Fitting a nanobody to a greasy, lysine-rimmed site on DnaD

A protein surface that is partly greasy and partly charged sets a binder two tasks at once. It must cover the greasy part with side chains that fit closely, and it must deal with the charges without burying any that lack a partner. The target here is a putative DNA replication protein, DnaD, possibly one domain of it, and the site poses this problem. Ile38, Ile40, Leu92, Met114, Tyr118 and Leu121 of the target offer greasy surface, while Lys39, Lys88, Lys90 and Arg117 bring positive charge and long, flexible side chains. The binder is a nanobody, a single antibody domain that makes contact mainly through three loops, CDR1, CDR2 and CDR3. No binding was measured in the laboratory: the structures and the effects on binding alike are a model's predictions. Residues are numbered sequentially along each chain shown, not by an antibody numbering scheme.

Target sequence: MTEGKVNRSMSVIKNLIEQLNDSEEAIGFPKSLLKNYIKIGIKPNEWSLYCLIETLQKEGKEVPHQSELAEMLDMSTRNVQVMIADLKNKGLLETKVIKRENRTIYNFKPMIDMANRYEQLTS
Starting nanobody: QVQLQESGGGLVQAGGSLRLSCAASGRSPIILAVGWFRQAPGKEREFVATVNTLGGHTVYADFVKGRFTLSRDNAKNMVYLQMNSLKPEDTAVYYCGAGEKLDNVADPEGYDYWGQGTQVTVSS

This is the structural model for those sequences.
């Protein structure tokens, strides 16, 4: 036990690390998004959040609560909340809360679509 | 450089409607956001609504949601703000802003170009 106590946040993080470490394949991201995310309003820290959440979802894993995401990214919970709100307010992210399962589904299709359209305008 | 011109303001009685227009002209750059802001005397400039030009996603301030509708006509480079059920507290100068990035869309600093504004006055 870390610091002499069982820490629920540490247990959740350890389980997520084990889930990711079981995957030997790289997770691919759309090239248009990688090339253009700054231009369409995604900040570097928000890109890191996207990479983590989308990797978990593509692997069929449950996305952890915002406080655990924050610990994985070495950020405050408030910063993660601000980043999620920023992406949603820009139309780059949609979320759906599933109250029965106490979890959130993150839909990143809007930012991918916008990156594709931006690339078409600039190529 | 982008030039913006607002129109459609005026005097209207409470409960009435107005449609504001923002016409964009000029050559590049690529504009990703067009937003409406307002400023009443003695108050801070307030976010009203914005639209994403690539996908049409709209965002409204909480205080105007349900009464105002933002729409656009890409062929004419026009953005419209349909304002219904107007209240005296909606009295302000309304500004159209255009931004090259989708950053801080509810913040005036997120916009690079501005129109001169159009006065909306709602009498009781």
């Amino acid at each position: 036990m870390t610091e002499g106590k069982v820490n629920r946040s540490m247990s959740v993080i350890k389980n997520l690390i084990e889930q990711l470490n079981d995957s030997e394949e790289a997770i691919g991201f759309p090239k248009s998004l990688l090339k253009n995310y700054i231009k369409i309003g995604i900040k570097p820290n928000e890109w890191s959040l996207y990479c983590l959440i989308e990797t978990l979802q593509k692997e069929g894993k449950e996305v952890p609560h915002q406080s655990e995401l924050a610990e994985m990214l070495d950020m405050s919970t408030r910063n993660v909340q601000v980043m999620i709100a920023d992406l949603k307010n820009k139309g780059l992210l949609e979320t759906k809360v599933i109250k029965r399962e106490n979890r959130t589904i993150y839909n990143f299709k809007p930012m991918i679509d916008m990156a594709n359209r931006y690339e078409q305008l600039t190529s | 450089q982008v030039q913006l011109q607002e129109s459609g303001g005026g005097l209207v009685q409470a409960g009435g409607s107005l449609r504001l227009s923002c016409a964009a002209s000029g050559r590049s750059p690529i504009i990703l956001a067009v937003g409406w802001f307002r400023q009443a005397p003695g108050k801070e400039r307030e976010f009203v609504a914005t639209v994403n030009t690539l996908g049409g996603h709209t965002v409204y301030a909480d205080f105007v949601k349900g009464r105002f509708t933002l729409s656009r006509d890409n062929a004419k480079n026009m953005v419209y703000l349909q304002m219904n059920s107007l209240k005296p507290e909606d009295t302000a100068v309304y500004y159209c802003g255009a931004g090259e990035k989708l950053d801080n869309v509810a913040d005036p600093e997120g916009y690079d170009y501005w129109g001169q504004g159009t006065q909306v006055t709602v009498s009781s």

In the starting design, CDR1 places Ile30 against the target's Leu121 and Leu32 against its Tyr118. In CDR2, Asn52 rests on Met114, Leu54 covers Met114, Arg117 and Tyr118 while its backbone hydrogen-bonds to Arg117, and His57 sits on Lys90 and Gly91. In CDR3, Leu102 meets Ile40, and Asp103 forms salt bridges with Lys43 and Lys90 but lies close to the target's Asp86, which has the same charge. Each step below makes substitutions in the working design, which is the best one so far.

The first step puts glutamine in place of Asn52 and threonine in place of Val59, both in CDR2. The result is less likely to bind, by the model, so the starting design remains the working design. Asn52 had packed against the target's Met114, and Val59 had only grazed Asn89. With both changed, the model no longer settles on a placement for the binder, so there are no new contacts to compare. Glutamine's extra length may suit the space beside Met114 poorly, though the pair is not tested separately.

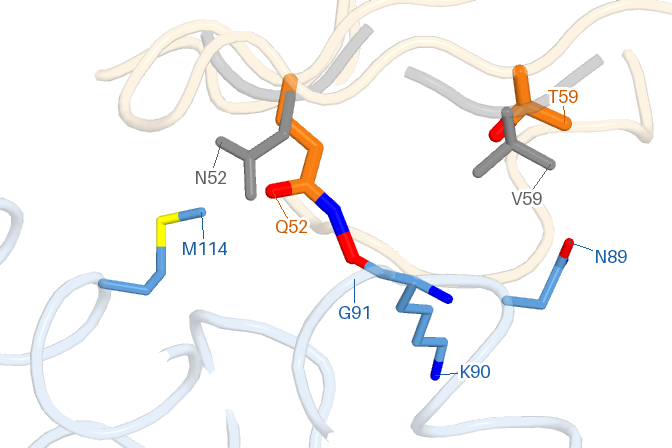
Glutamine in place of Asn52 and threonine in place of Val59, with the target's Lys90 and Met114 among the residues drawn; the old side chains are gray, the new ones orange and the target's residues blue. In every panel, a dashed line is a polar contact in that particular model; the description keeps to bonds found in a majority of the models.

The second step puts valine in place of Pro29 in CDR1 and glycine in place of Asp103 in CDR3. This design is much more likely to bind, by the model, and it becomes the working design. Position 29 has no steady contact with the target before or after. At position 103 the salt bridges to Lys43 and Lys90 vanish, leaving only a slight touch on Lys90. Elsewhere, Leu32 now also packs on Ile40 and Met114, and the side chain of Asn52 hydrogen-bonds to the backbone of Lys90. Losing salt bridges would normally cost something; removing the negative charge near Asp86 may help repay it, but the two substitutions come together and the credit cannot be divided.

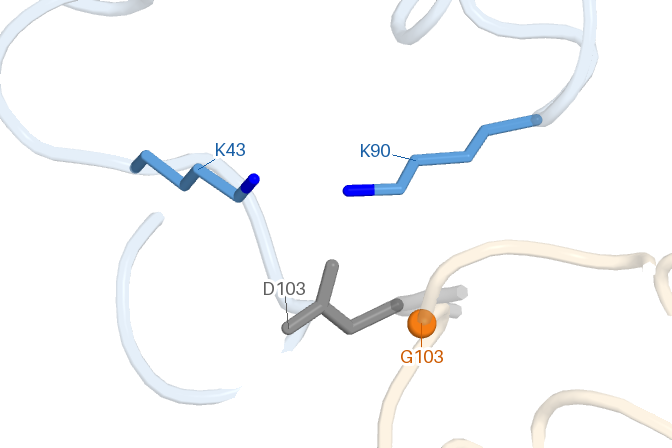
Glycine in place of Asp103, near the target's Lys43 and Lys90.

The third step puts isoleucine in place of Leu32 and alanine in place of His57. By the model, the new design is much less likely to bind, and it is set aside. Leu32 had packed on Ile40, Met114 and Tyr118 of the target; the side chain of His57 had hydrogen-bonded to the backbone of Lys88 and rested on Gly91. No settled placement emerges for the variant. Alanine has no side chain able to make that hydrogen bond, which may be part of the loss, while isoleucine is as greasy as leucine and differs only in shape.

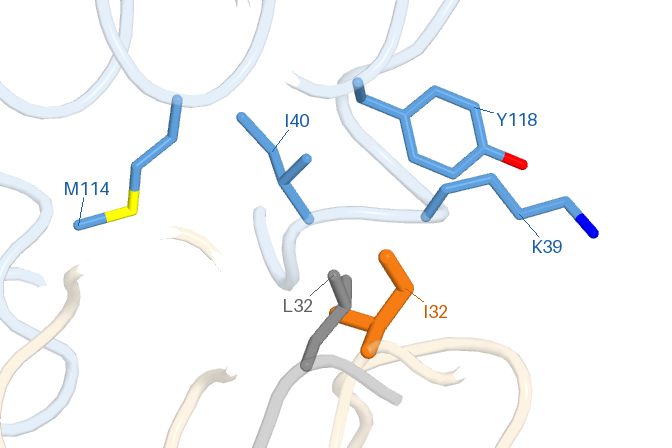
Isoleucine in place of Leu32, near the target's Ile40, Met114 and Tyr118.

The fourth step makes four substitutions: isoleucine in place of Leu32, methionine in place of Asn52, glutamate in place of Leu54 and valine in place of Leu102. Binding becomes much less likely, by the model, and the working design stands. Leu54 had covered Met114, Arg117, Tyr118 and Leu121, and Leu102 had packed on Ile40, Lys90, Leu92 and Met114 while its backbone hydrogen-bonded to Ile40 and Lys90. The model finds no dependable placement for the variant. Glutamate probably hurts by setting a charge among greasy neighbors, even with Arg117 nearby, but four changes at once hide the share of each.

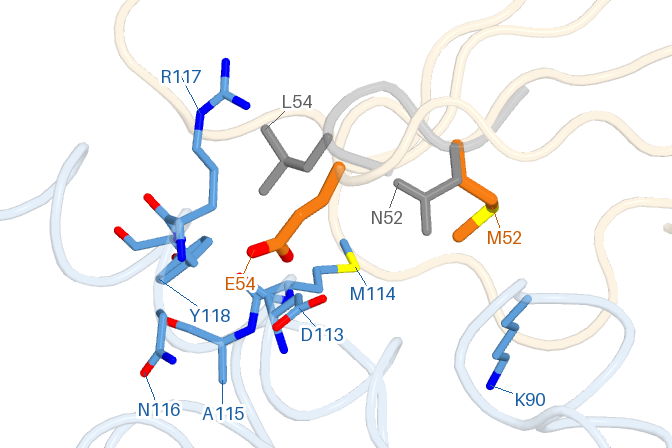
Glutamate in place of Leu54 and methionine in place of Asn52, laid onto the pose of the working design, with the target's Lys90, Met114, Arg117 and Tyr118 among the residues drawn.

The fifth step puts methionine in place of Leu54 and serine in place of Leu102. The model again rates the design much less likely to bind, and it is not kept. The contacts at stake are those just described, and the placement is again uncertain. Serine is small and polar, so it probably cannot replace the greasy surface that Leu102 lays over Ile40, Leu92 and Met114; what methionine contributes is unclear.

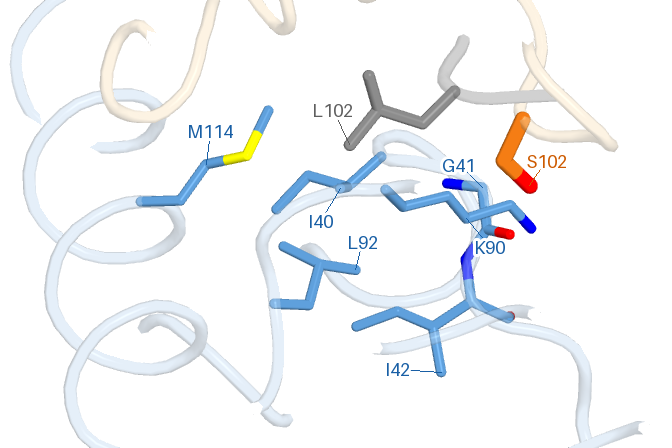
Serine in place of Leu102, laid onto the pose of the working design, near the target's Ile40, Lys90, Leu92 and Met114.

The sixth step puts phenylalanine in place of Leu54, threonine in place of Gly55 and arginine in place of Asp107. This version is more likely to bind, by the model, and becomes the working design. Phe54 keeps all four of the leucine's neighbors, Met114, Arg117, Tyr118 and Leu121, and its backbone hydrogen-bonds to Arg117. Thr55 adds light touches on Gly91, Pro110 and Met114, whereas position 107 meets nothing steadily before or after. The broad aromatic ring plausibly covers the greasy patch more fully, though threonine and arginine arrive with it.

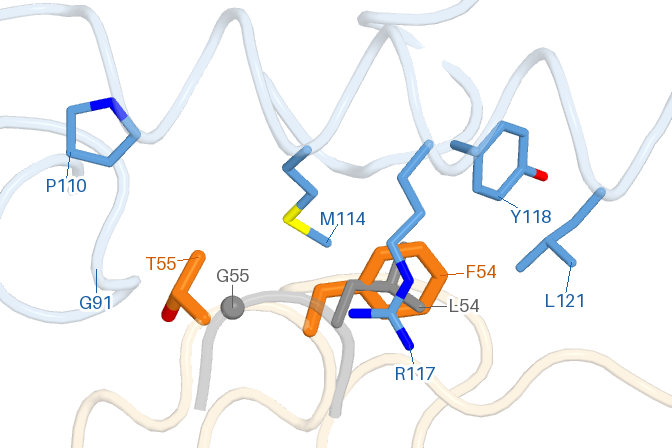
Phenylalanine in place of Leu54 and threonine in place of Gly55, near the target's Met114, Arg117, Tyr118 and Leu121.

The seventh step puts aspartate in place of Leu32, threonine in place of Phe54, methionine in place of Leu102 and serine in place of Gly103. Such a design is much less likely to bind, by the model, and is dropped. Three of these positions supply much of the greasy contact, and no placement of the variant can be trusted. A likely reason is that aspartate brings a charge to the spot where Leu32 had met Ile40, Met114 and Tyr118.

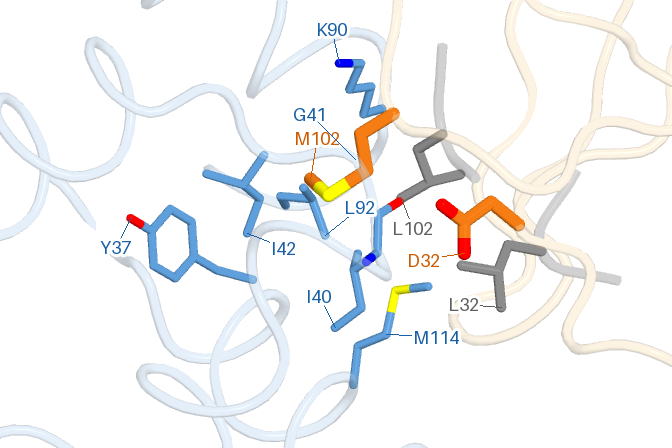
Methionine in place of Leu102 and aspartate in place of Leu32, laid onto the pose of the working design, with the target's Ile40, Lys90, Leu92 and Met114 among the residues drawn.

The eighth step puts methionine in place of Phe54, valine in place of Leu102 and alanine in place of Gly103. By the model, binding is much less likely, and the working design is unchanged. Here the contacts can be compared. Met54 keeps Met114, Arg117, Leu121 and the backbone hydrogen bond but loses Tyr118. Val102 keeps its backbone pairing with Ile40 and its packing on Lys90 and Met114, but gives up packing on Ile40 and Leu92 and the backbone hydrogen bond to Lys90. Ala103 only brushes Gly41 and Lys90, and the unchanged Val105 loses its packing on Lys90. Valine, being smaller than leucine, probably covers less of the surface.

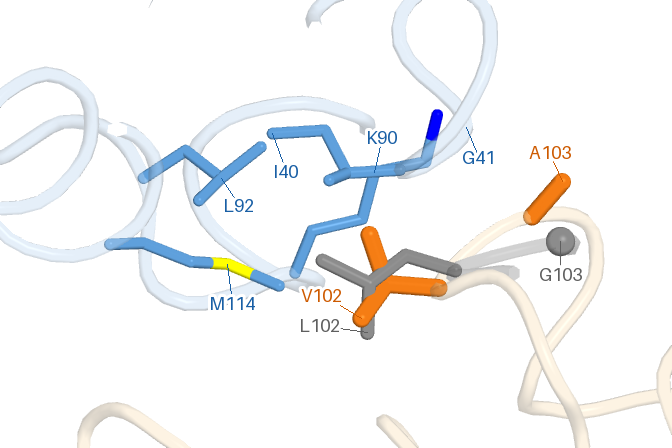
Valine in place of Leu102 and alanine in place of Gly103, near the target's Ile40, Lys90, Leu92 and Met114.

The ninth step puts tryptophan in place of Ile30, phenylalanine in place of Leu102, alanine in place of Gly103 and isoleucine in place of Val105. The design is much less likely to bind, by the model, and is rejected. Ile30 had packed on Leu121, and Val105 on Asn89 and Lys90; the variant has no reliable placement. Tryptophan and phenylalanine are greasy but much bulkier than what they replace, so crowding is a reasonable guess, not a demonstrated cause.

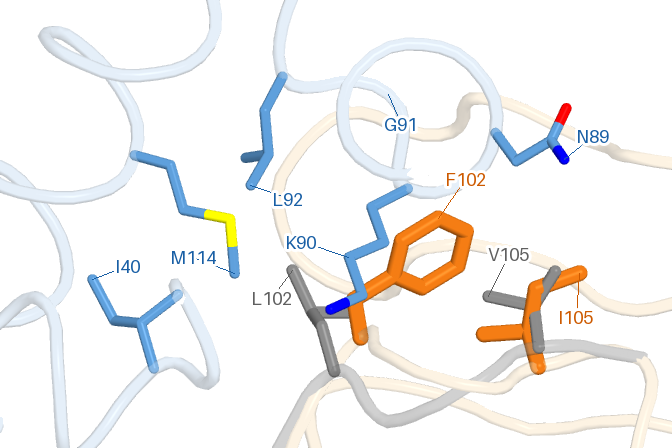
Phenylalanine in place of Leu102 and isoleucine in place of Val105, laid onto the pose of the working design, with the target's Ile40, Lys90 and Met114 among the residues drawn.

The tenth step puts threonine in place of Ser28, alanine in place of Gly99, isoleucine in place of Val105 and methionine in place of Ala106. The model finds this design more likely to bind, and it is carried forward. Ile105 still packs on Lys90 but no longer on Asn89, which Met106 now touches lightly. Positions 28 and 99 have no steady contact in either version, and Lys101 loses its packing on Lys39. These modest exchanges do not explain the gain.

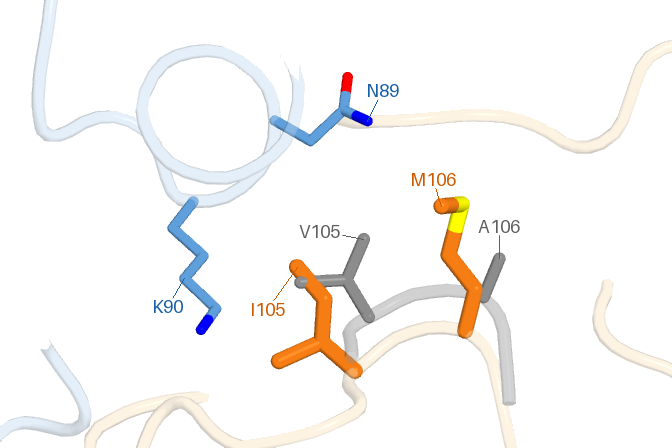
Isoleucine in place of Val105 and methionine in place of Ala106, near the target's Asn89 and Lys90.

The eleventh step puts leucine in place of Phe54 and aspartate in place of Gly103. The outcome is a design less likely to bind, by the model, and the working design stays. Leu54 holds Met114, Arg117 and the backbone hydrogen bond but loses Tyr118 and Leu121. Asp103 gains a salt bridge with Lys43, Thr55 packs on Met114, Lys101 on Lys39 and Met106 on Asn89. These gains do not make up the difference, perhaps because the smaller leucine leaves greasy surface uncovered.

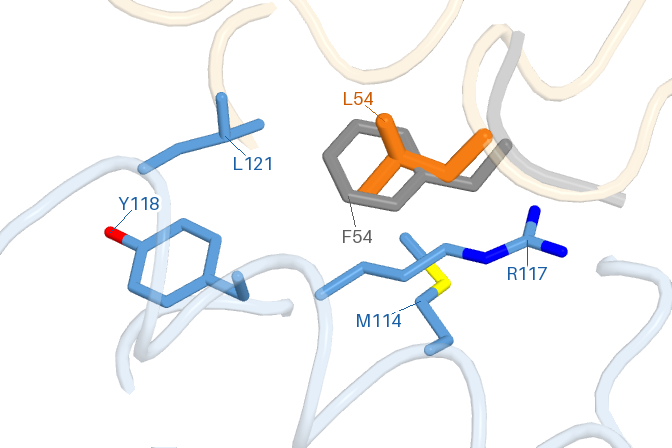
Leucine in place of Phe54, near the target's Met114, Arg117, Tyr118 and Leu121.

The twelfth step puts lysine in place of Leu32, leucine in place of Phe54 and threonine in place of Gly103. It is much less likely to bind, by the model, and is not adopted. The variant's placement is unsettled. Lysine would bring a positive charge to the greasy contact with Ile40, Met114 and Tyr118, a probable handicap.

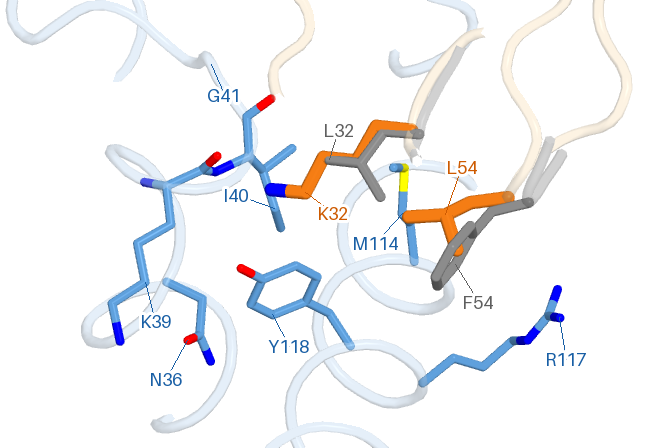
Leucine in place of Phe54 and lysine in place of Leu32, laid onto the pose of the working design, with the target's Ile40, Met114, Arg117 and Tyr118 among the residues drawn.

The thirteenth step puts arginine in place of Leu32 and tyrosine in place of Phe54. Again the design is much less likely to bind, by the model, and the working design holds. No firm placement is found. Arginine's charge probably suits the greasy contact of position 32 badly; tyrosine keeps an aromatic ring but adds a polar hydroxyl, and its own effect cannot be separated.

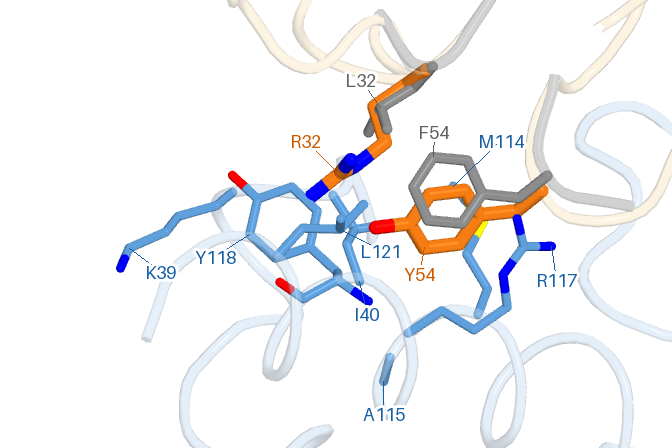
Tyrosine in place of Phe54 and arginine in place of Leu32, laid onto the pose of the working design, with the target's Ile40, Met114, Arg117 and Tyr118 among the residues drawn.

The fourteenth step puts tyrosine in place of Leu32 and leucine in place of Phe54. By the model this, too, is much less likely to bind, and it goes no further. The placement is lost once more. Tyrosine is uncharged but larger than leucine and partly polar, which may be enough to disturb the contact.

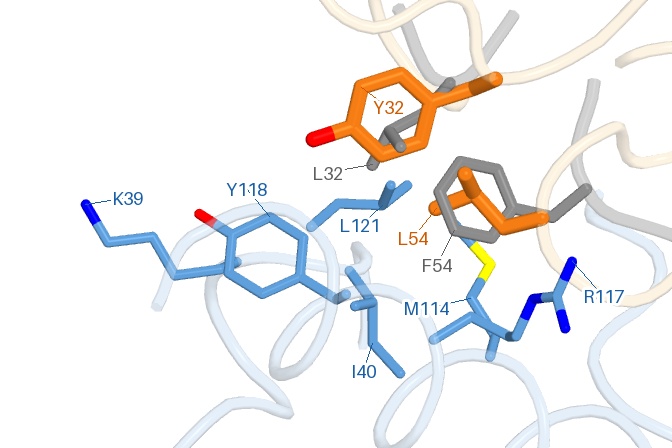
Leucine in place of Phe54 and tyrosine in place of Leu32, near the target's Ile40, Met114, Tyr118 and Leu121.

The fifteenth step puts valine in place of Ile30, proline in place of Leu32, glutamine in place of Phe54 and phenylalanine in place of Leu102. The design is much less likely to bind, by the model, and is discarded. Ile30 had packed on Tyr118 and Leu121, and all four positions belong to the greasy contact. No placement is dependable, and glutamine's polar side chain is probably a poor substitute for the ring of Phe54.

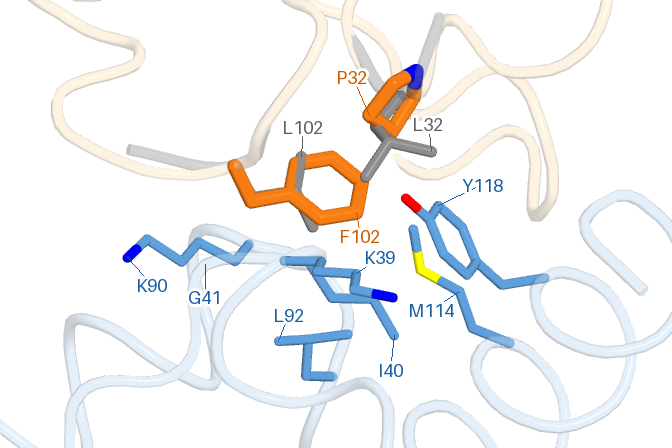
Phenylalanine in place of Leu102 and proline in place of Leu32, laid onto the pose of the working design, with the target's Ile40, Lys90, Met114 and Tyr118 among the residues drawn.

The best design overall is therefore the one from the tenth step, which combines the substitutions of the second, sixth and tenth steps. It is much more likely to bind than the starting design, by the model.

Best design: QVQLQESGGGLVQAGGSLRLSCAASGRTVIILAVGWFRQAPGKEREFVATVNTFTGHTVYADFVKGRFTLSRDNAKNMVYLQMNSLKPEDTAVYYCGAAEKLGNIMRPEGYDYWGQGTQVTVSS

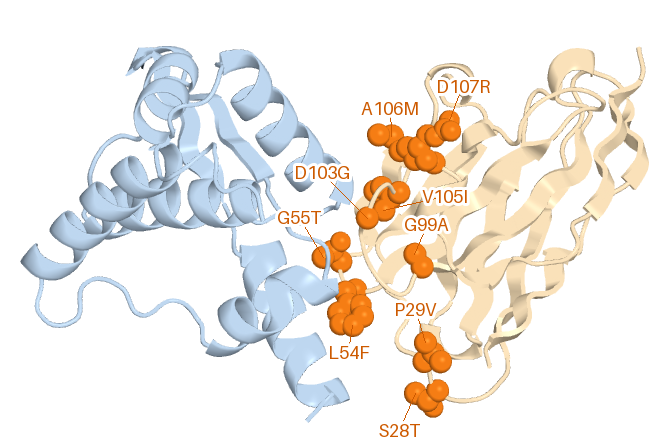
The whole complex of the best design, with the target in pale blue, the nanobody in pale orange and the side chains that differ from the start as orange spheres.

What this target wants from a binder, as far as the predictions show, is a close greasy cover over Ile40, Met114, Tyr118 and Leu121, held by a few hydrogen bonds at its edge. They favor leucine at position 32: isoleucine, tyrosine, proline and charged residues all appear only in designs that fare much worse, though always with other changes. They favor phenylalanine at 54, where leucine is workable but seems weaker, and where smaller, polar or charged replacements come only in losing sets. Leucine at 102 is likewise never bettered, by smaller or by larger side chains. Ile30 supports this cover on Tyr118 and Leu121. Around the rim, Asn52 and His57 are worth keeping, since their side chains hydrogen-bond to the backbones of Lys90 and Lys88. Glycine is favored at 103; aspartate can reach the lysines there, yet both comparisons between the two favor glycine, each with another change alongside. Isoleucine at 105 is acceptable, having appeared in both a losing and a winning set. The main things to avoid are charge within the greasy cover and the assumption that a new salt bridge will pay for lost packing.